A lone tyrosine sits among acidic side chains on a loop of the target, an acyl carrier protein from Streptomycetaceae. The binder is a nanobody that meets this loop and the helical turns beside it. All structures and outcomes here are computed, with binding predicted from a model's rating of the interface rather than measured.

Target sequence: MTAVPSPALPDVAQTVTARWMAVLQQDEELEDYTFFELGGTSIAASQLILQLGRDFGQRIPLTALTNHPTLRQFRDHLVQIVTR

Starting nanobody: EVQLVESGGGLVQAGDSLRLSCTASGRDLKHGNVAWFRQAPGKEREFVSVINMRNGNTDYADSVRGRFSISADSAKNTVYLQMNSLKPEDTAVYYCAVTFSRLNIPLSEPGNFFHWGQGTQVTVSS

Computed backbone of the complex, before any changes:
């Protein structure tokens, strides 16, 4: 799988999944576990939000994660926000 | 949220056996690594045993290897610790803990587990 270079518009779902798994040090997509069930901390949550904000060029509120706490929910929500 | 409840602790004589149970609710354990730790008064929590729920692989602290056996009943969402040939030095509060799917982390370290039971007391008299 060839990743899209940084200057192109990123695949939102793929980018969210990659950042989520990296921040949580996951080796599998456990899509229906919450960020916090997988060992996520407030610091890790802030890092994730900050990284994705830079990736997509827009501010993402922490409530995007806290209100949509599984990977499936969070990813679907961010696709909606970023591509609106 | 996953919640863990230990049971089966008690007061026994040296040489006796006990079986501890750890039952989870809120989330099944099938994607986790489930471990037993123990803590004697004034001591740090120490690793006892772990089972990888995905593949059944187990590991044990040297102090219990050959005497303790960890197993699971996935249908009951329960992990067991069979403790044979108990010694006074096995006296401790025994804790069940689970961590879900993480890359190459030491499973003998309590800090890598994010969900803990309240513990069950095991006392072995001489």
């Amino acid at each position: 799988m060839t990743a899209v270079p940084s200057p192109a518009l990123p695949d939102v779902a793929q980018t969210v999944t990659a950042r989520w798994m990296a921040v949580l040090q996951q080796d599998e997509e456990l899509e229906d576990y919450t960020f916090f069930e997988l060992g996520g901390t407030s610091i890790a949550a802030s890092q994730l939000i900050l990284q994705l904000g830079r990736d997509f060029g827009q501010r993402i509120p922490l409530t995007a994660l806290t209100n949509h706490p599984t990977l499936r929910q969070f990813r679907d929500h961010l696709v909606q926000i970023v591509t609106r | 949220e996953v919640q863990l409840v230990e049971s089966g602790g008690g007061l026994v004589q040296a040489g006796d056996s006990l079986r501890l149970s750890c039952t989870a609710s809120g989330r099944d354990l099938k994607h986790g690594n489930v471990a037993w730790f123990r803590q004697a008064p004034g001591k740090e929590r120490e690793f006892v045993s772990v089972i990888n729920m995905r593949n059944g692989n187990t590991d044990y602290a040297d102090s219990v290897r050959g005497r303790f056996s960890i197993s699971a009943d996935s249908a009951k969402n329960t992990v067991y610790l069979q403790m044979n040939s108990l010694k006074p030095e096995d006296t401790a509060v025994y804790y069940c803990a689970v961590t879900f799917s993480r890359l190459n982390i030491p499973l003998s370290e309590p800090g890598n587990f994010f969900h803990w039971g309240q513990g069950t007391q095991v006392t072995v008299s001489s």

Numbering runs sequentially along each chain, not by an antibody scheme. Swaps are always in the nanobody, and each mutant is made from and compared with the working design, the best so far. At first, the nanobody's Arg27 and His31 (CDR1), Arg54 (CDR2), and Phe100, Leu103, Phe114 and His115 (CDR3) make the main contacts.

## Mutant 1

What follows from Arg27→Gly, Arg102→Leu and Phe114→Ile? Computed binding goes down, and the model cannot place the mutant with confidence. Arg27 had formed a salt bridge with the target's Glu37, hydrogen-bonded to its Asp32 backbone and rested against its Tyr33. Glycine can replace none of this, a plausible cause, though Arg102, with its light contacts, and Phe114, beside target Gly39, change too.

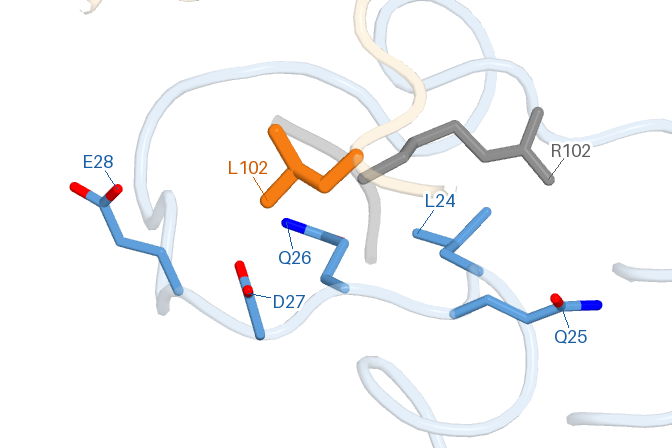
Arg102→Leu near target Gln25, Gln26 and Asp27, with the old side chain gray, the new one orange and target residues blue. Each close-up shows one of several predicted models, with close polar atoms joined by dashes; the discussion ignores those that don't recur across predictions.

## Mutant 2

How do Arg27→Leu, His31→Tyr and Arg102→Tyr fare? The mutant is predicted to bind worse, with no dependable pose. Leucine keeps some of Arg27's bulk but lacks the charge that paired with target Glu37. Tyrosine may also be too large where His31 lay against the target's Leu30 and Tyr33.

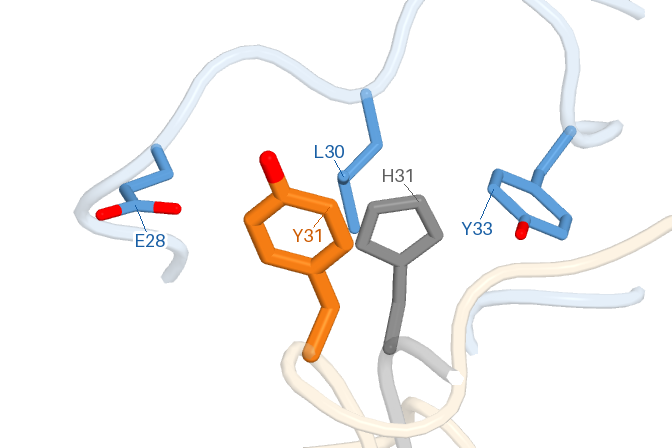
His31→Tyr beside target Glu28, Leu30 and Tyr33.

## Mutant 3

What about Arg27→Ile, Arg54→Gly and Leu103→Glu? Predicted affinity is lower, and the docking is uncertain. The arginines take with them their salt bridges to the target's Glu37 and Glu28. Glutamate also puts a negative charge where Leu103 lay along target Gln25, Gln26 and Asp27, so all three swaps plausibly work against an acidic surface.

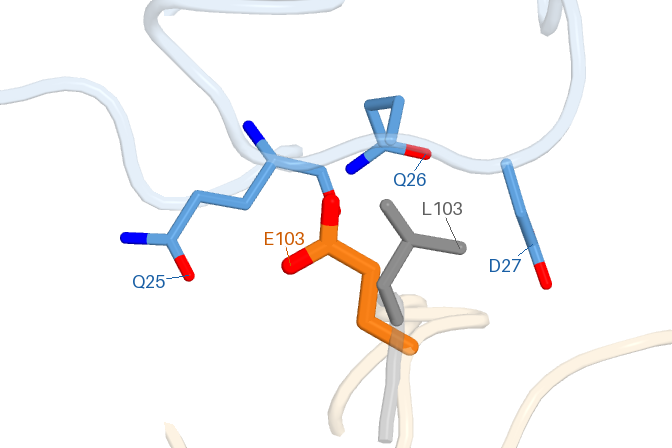
Leu103→Glu, laid onto the earlier design's pose, near target Gln25, Gln26 and Asp27.

## Mutant 4

Where do His31→Ser, Arg54→Lys and Leu103→Phe lead? By the model, this mutant is less likely to bind, and no reliable complex emerges. Lysine keeps the charge that met target Glu28, but loses arginine's forked hydrogen-bonding tip. Serine offers target Leu30 less surface, and phenylalanine may fit poorly beside target Gln25. Any of these could be responsible.

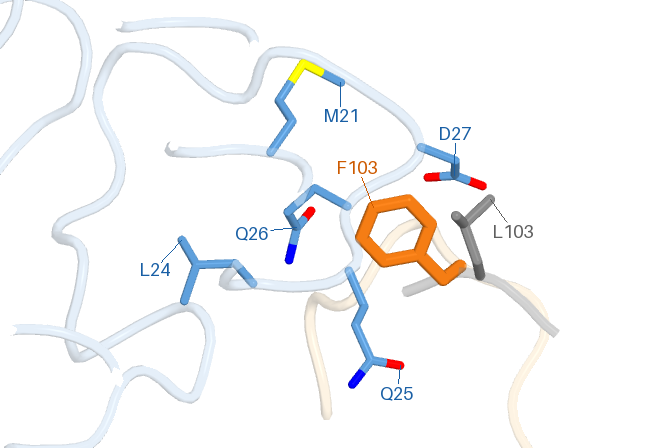
Leu103→Phe, laid onto the earlier design's pose, near target Leu24 through Asp27.

## Mutant 5

What is the effect of His31→Asn, Phe100→Val and Ser101→Ala? The result is inferior by the score, its placement unresolved. His31 and Phe100 both leaned on the target's Tyr33, so shrinking them together may leave that ring poorly covered. Ser101 had only grazed the target.

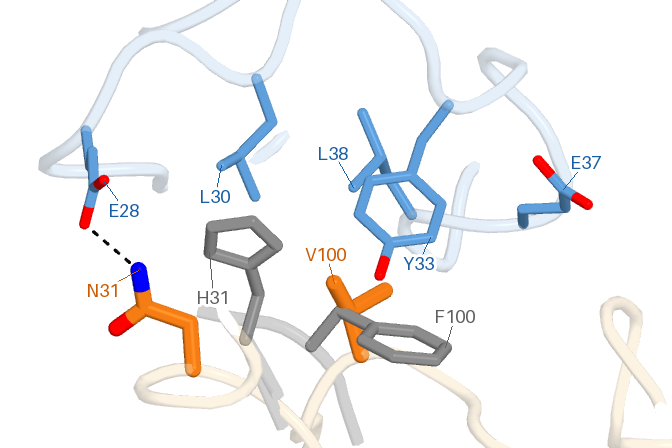
Phe100→Val and His31→Asn around target Leu30, Tyr33 and Leu38.

## Mutant 6

What comes of Asp28→Glu, Arg102→His and Phe114→Ile? Computed binding goes up, and this becomes the working design. Arg102 had merely brushed the target loop. His102 nestles against its Gln26 and Glu28, hydrogen-bonding to Asp27, to that residue's backbone and, through its own backbone, to Gln26. Ile114 meets target Glu37 instead of Gly39, while the nanobody's residue 28 still only skims Tyr33.

Elsewhere, Arg54 moves its salt bridge from target Glu28 to Asp27, and Leu103 reaches target Leu24. His31 leaves Tyr33, and Phe100 loses its backbone bond to Gln26. The compact, polar histidine looks like the main contributor, but no mutant isolates it.

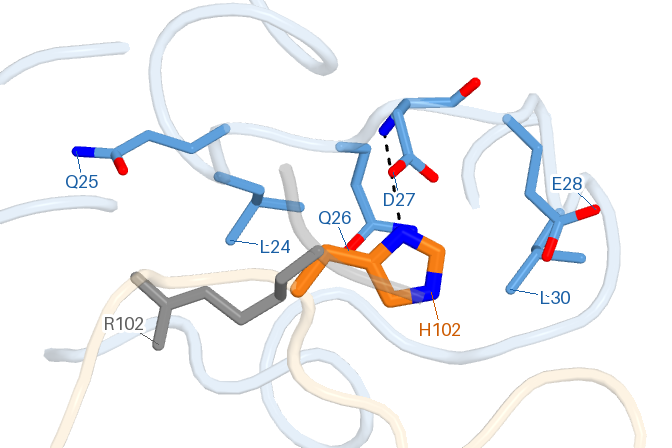
Arg102→His beside target Gln26, Asp27 and Glu28.

## Mutant 7

How does the model treat Phe100→Tyr, Ser101→Ala and Glu109→Ala? Predicted affinity is about the same, so the working design stays. Tyr100 keeps the ring contact with target Tyr33 and regains the backbone bond to Gln26. The nanobody's Asn104 gains a hydrogen bond to target Gln25, but Leu103 slips off Leu24, perhaps an even trade. Position 101 remains peripheral, and 109 makes no lasting contact.

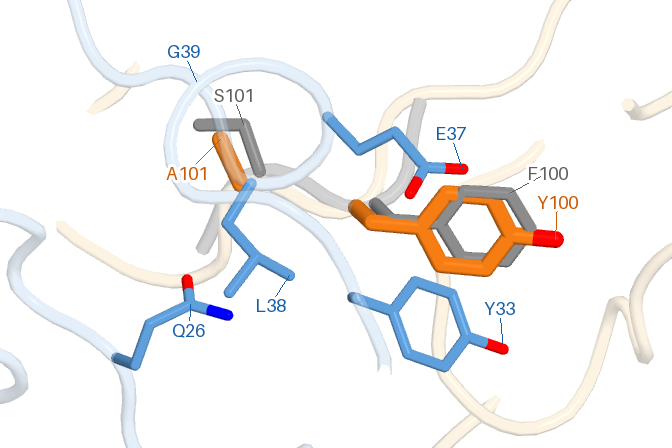
Phe100→Tyr and Ser101→Ala near target Gln26, Tyr33 and Leu38.

## Mutant 8

What happens with Glu28→Ile, Ser101→Ala and His102→Ser? The mutant is predicted to bind worse and has no trustworthy pose. Serine is probably too short to reproduce His102's contacts along target Gln26, Asp27 and Glu28. The other two positions hardly touched the target, although isoleucine could disturb CDR1.

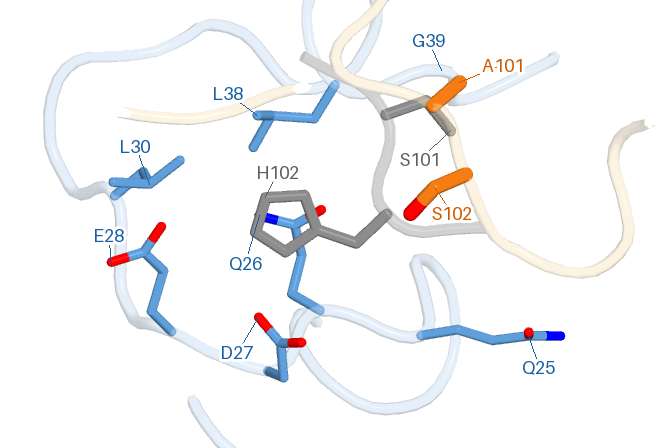
His102→Ser and Ser101→Ala, laid onto the earlier design's pose, near target Gln26, Asp27 and Glu28.

## Mutant 9

How do Arg54→His, Ser101→Asp and Ile114→Val compare? Computed binding drops sharply, leaving the complex ill-defined. Histidine, shorter and mostly neutral, is unlikely to keep Arg54's salt bridge with target Asp27. Asp101 adds negative charge near target Glu37, and valine trims the side chain that lay against that same glutamate.

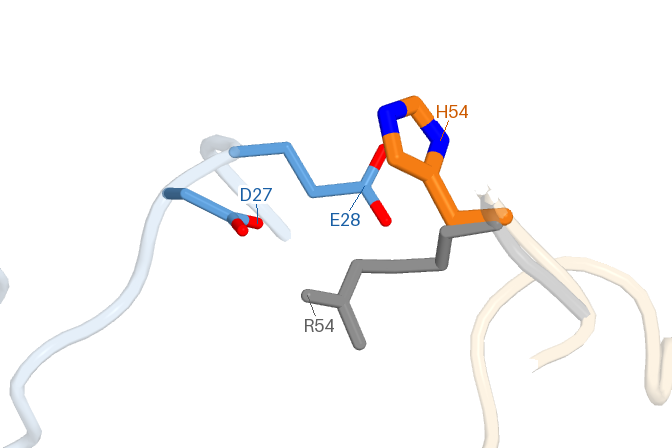
Arg54→His, laid onto the earlier design's pose, near target Asp27 and Glu28.

## Mutant 10

What do Thr99→Ser, Phe100→Tyr and Leu103→Arg bring? Predicted affinity is much higher, and all three swaps enter the working design. Tyr100 touches the target's Leu38 as well as Tyr33, and its backbone bonds to Gln26. Arg103 keeps only Gln25 of leucine's target partners, Leu24, Gln25 and Gly39. His115 now lies against target Glu37 and hydrogen-bonds to it, while His102 loses one bond to Asp27.

Since Tyr100 brought no gain in mutant 7, its companions probably matter. Arginine's charge may suit the acidic surface, and Ser99, without steady contact itself, may reshape CDR3.

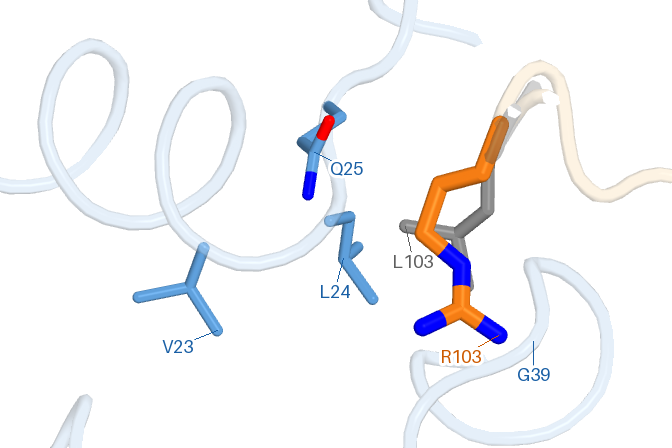
Leu103→Arg near target Leu24, Gln25 and Gly39.

## Mutant 11

What results from Arg54→Tyr, Tyr100→Arg and Arg103→Trp? By the model, the mutant is far less likely to bind, and its orientation is uncertain. It gives up the salt bridge to target Asp27, the ring against Tyr33 and Leu38, and the arginine beside Gln25. Charge and aromatic bulk apparently cannot just be moved around.

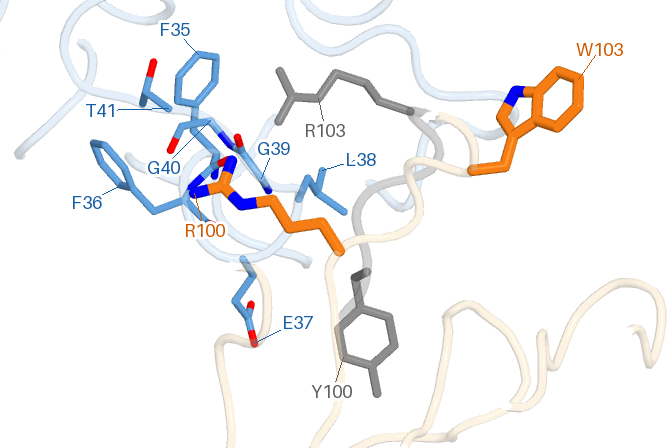
Arg103→Trp and Tyr100→Arg, laid onto the earlier design's pose, with target Phe36 through Thr41.

## Mutant 12

What about Glu28→Phe, Tyr100→Ser and Arg103→Lys? This combination is far inferior by the score, with no convincing pose. Lysine preserves the charge beside target Gln25, and the nanobody's Glu28 had little contact to lose. The likeliest cost is serine's inability to cover target Tyr33 and Leu38.

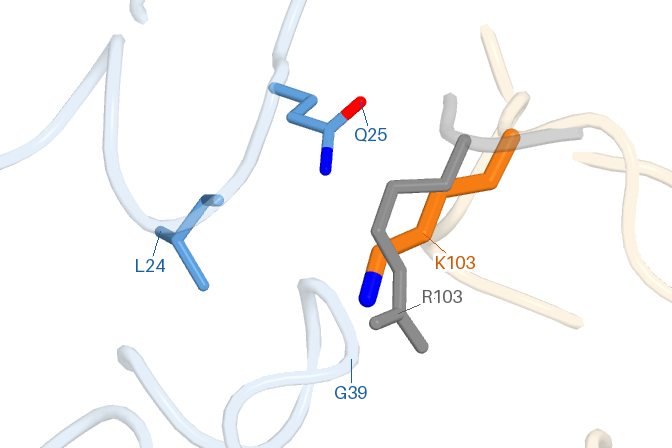
Arg103→Lys, laid onto the earlier design's pose, near target Leu24, Gln25 and Gly39.

## Mutant 13

Where do Glu28→Ile, His31→Leu and Ser101→Leu lead? Computed binding falls steeply, and the model settles on no firm arrangement. In the working design, His31 touches target Leu30 and hydrogen-bonds to target Glu28, a bond leucine's side chain cannot make. Leu101 may also crowd the target's Gln26 and Leu38.

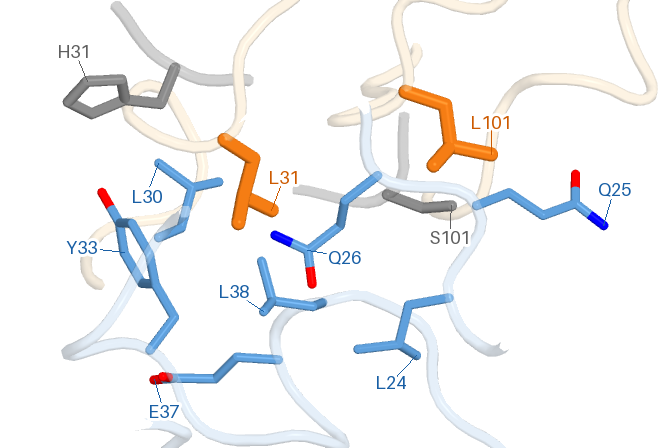
His31→Leu and Ser101→Leu near target Gln26, Leu30, Tyr33 and Leu38.

## Mutant 14

How do Glu28→Met, His31→Asn and His115→Phe fare? The mutant is predicted to bind much worse. Asn31 stays against target Leu30 but hydrogen-bonds to Tyr33 instead of Glu28. Phe115 touches target Glu37 without histidine's hydrogen bond, and Ile114 loses its contact there. Met28 remains marginal, while His102 regains a bond to target Asp27. The lost bonds to the two target glutamates probably outweigh the gains.

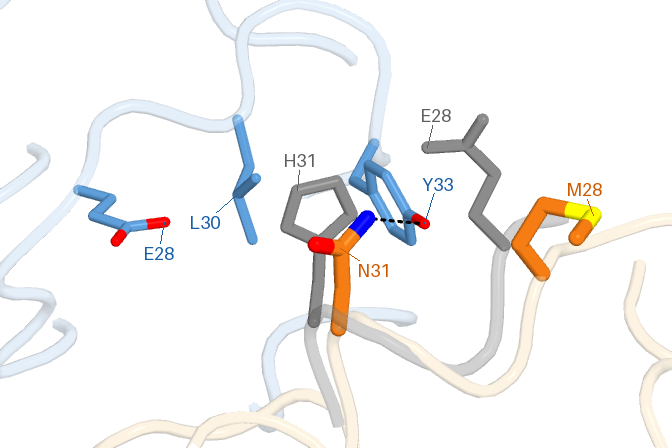
His31→Asn and Glu28→Met near target Glu28, Leu30 and Tyr33.

## Mutant 15

What is the effect of Lys30→Arg, Ser101→Ala and Glu109→Ala? Predicted affinity is higher, making this the working design. The contacts do not explain why: positions 30 and 109 have no steady target partner, and Ala101 skims the same surface as serine. Removing a negative charge could help near an acidic target, but both alanines also appeared in mutant 7 without a net gain.

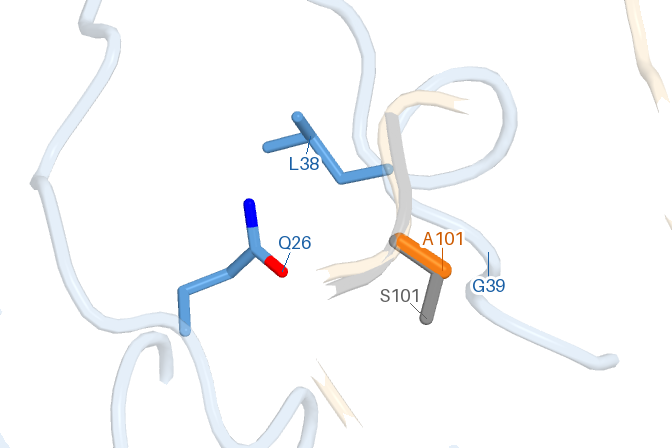
Ser101→Ala near target Gln26, Leu38 and Gly39.

## Mutant 16

What follows from Glu28→Val, Ala101→Arg and Ile114→His? Computed binding goes down a long way. Arg101 hydrogen-bonds to the target's Gly39 backbone, but Arg103 loses its own bond there and engages Gln25, Gln26 and Asp27 instead. His114 moves from target Glu37 to Gly39, His102 loses its bond to Gln26, and His115 its bond to Glu37. Val28 hardly touches. The new bulk at 101 may unsettle CDR3, costing more than its extra bond provides.

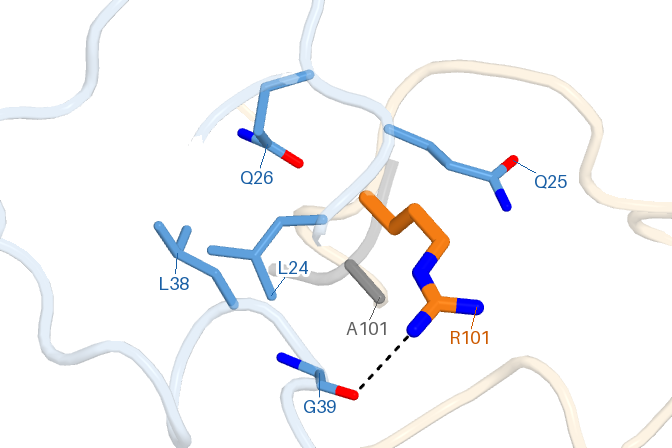
Ala101→Arg near target Gln26, Leu38 and Gly39.

## Mutant 17

How do His31→Ala, Tyr100→His and Ile114→Phe compare? The model rates binding as much less likely and cannot dock the mutant reliably. Alanine cannot bond to target Glu28 as His31 did, and His100 offers a smaller, more polar ring to Tyr33 and Leu38. Phe114, which earlier favored target Gly39, may give up the Glu37 contact.

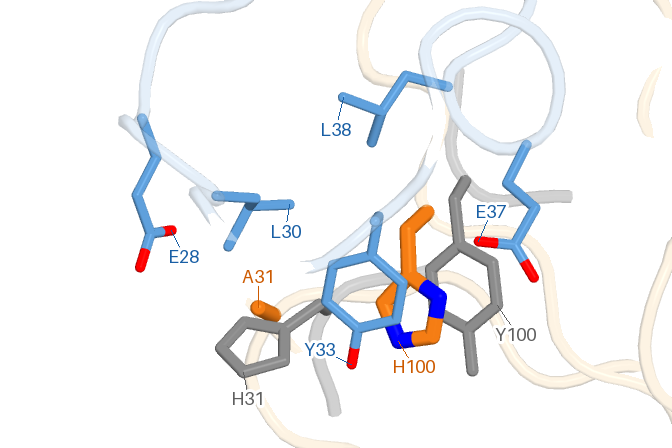
Tyr100→His and His31→Ala near target Glu28, Leu30, Tyr33 and Leu38.

## Mutant 18

What comes of restoring starting residues with Tyr100→Phe, His102→Arg and Arg103→Leu? The mutant is predicted to bind far worse. Arg102 forms salt bridges with target Asp27 and Glu28, but lacks histidine's backbone bonds. Phe100 keeps only target Tyr33, and Leu103 keeps Gln25 while losing Gly39. Ile114's contact and His115's bond with target Glu37 also go. New salt bridges apparently cannot repay a looser fit across CDR3.

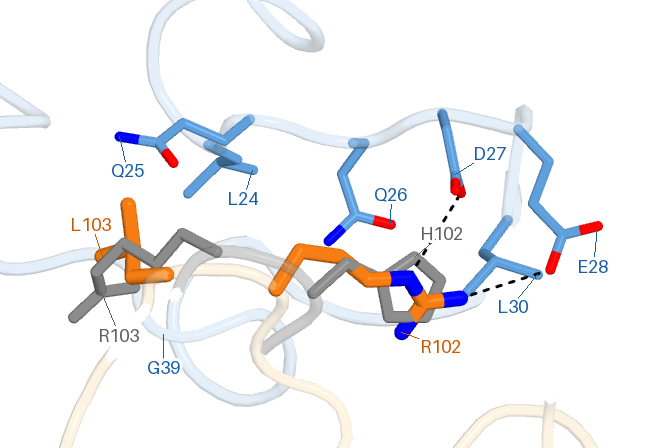
His102→Arg and Arg103→Leu along target Gln25 through Glu28 and Gly39.

## What the target wants

The best design is mutant 15, predicted to bind far better than the start, with a confidently modelled interface. It carries Asp28→Glu, Lys30→Arg, Thr99→Ser, Phe100→Tyr, Ser101→Ala, Arg102→His, Leu103→Arg, Glu109→Ala and Phe114→Ile.

Final nanobody: EVQLVESGGGLVQAGDSLRLSCTASGRELRHGNVAWFRQAPGKEREFVSVINMRNGNTDYADSVRGRFSISADSAKNTVYLQMNSLKPEDTAVYYCAVSYAHRNIPLSAPGNFIHWGQGTQVTVSS

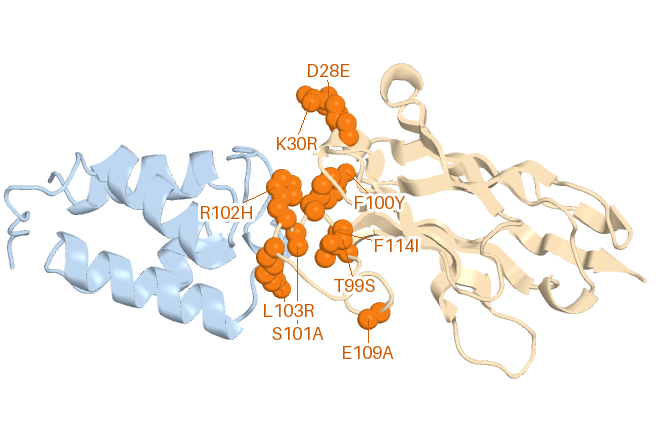
The final complex, with the target pale blue, the nanobody pale orange and side chains that differ from the start as orange spheres.

Because swaps came in groups, preferences at single positions are inferences. The predictions favor arginines at nanobody positions 27 and 54, paired with target Glu37 and Asp27, and histidines at 31 and 115, bonded to target Glu28 and Glu37. In CDR3, they favor tyrosine at 100 against the target's Tyr33 and Leu38, histidine at 102 along its Gln26 to Glu28, arginine at 103 by its Gln25 and Gly39, and isoleucine at 114 against its Glu37.

They disfavor replacing these arginines and histidines, shrinking the ring at 100, or adding acidic residues near the target's own. Position 101 seems best kept small, even when a longer, positive side chain offers a new bond.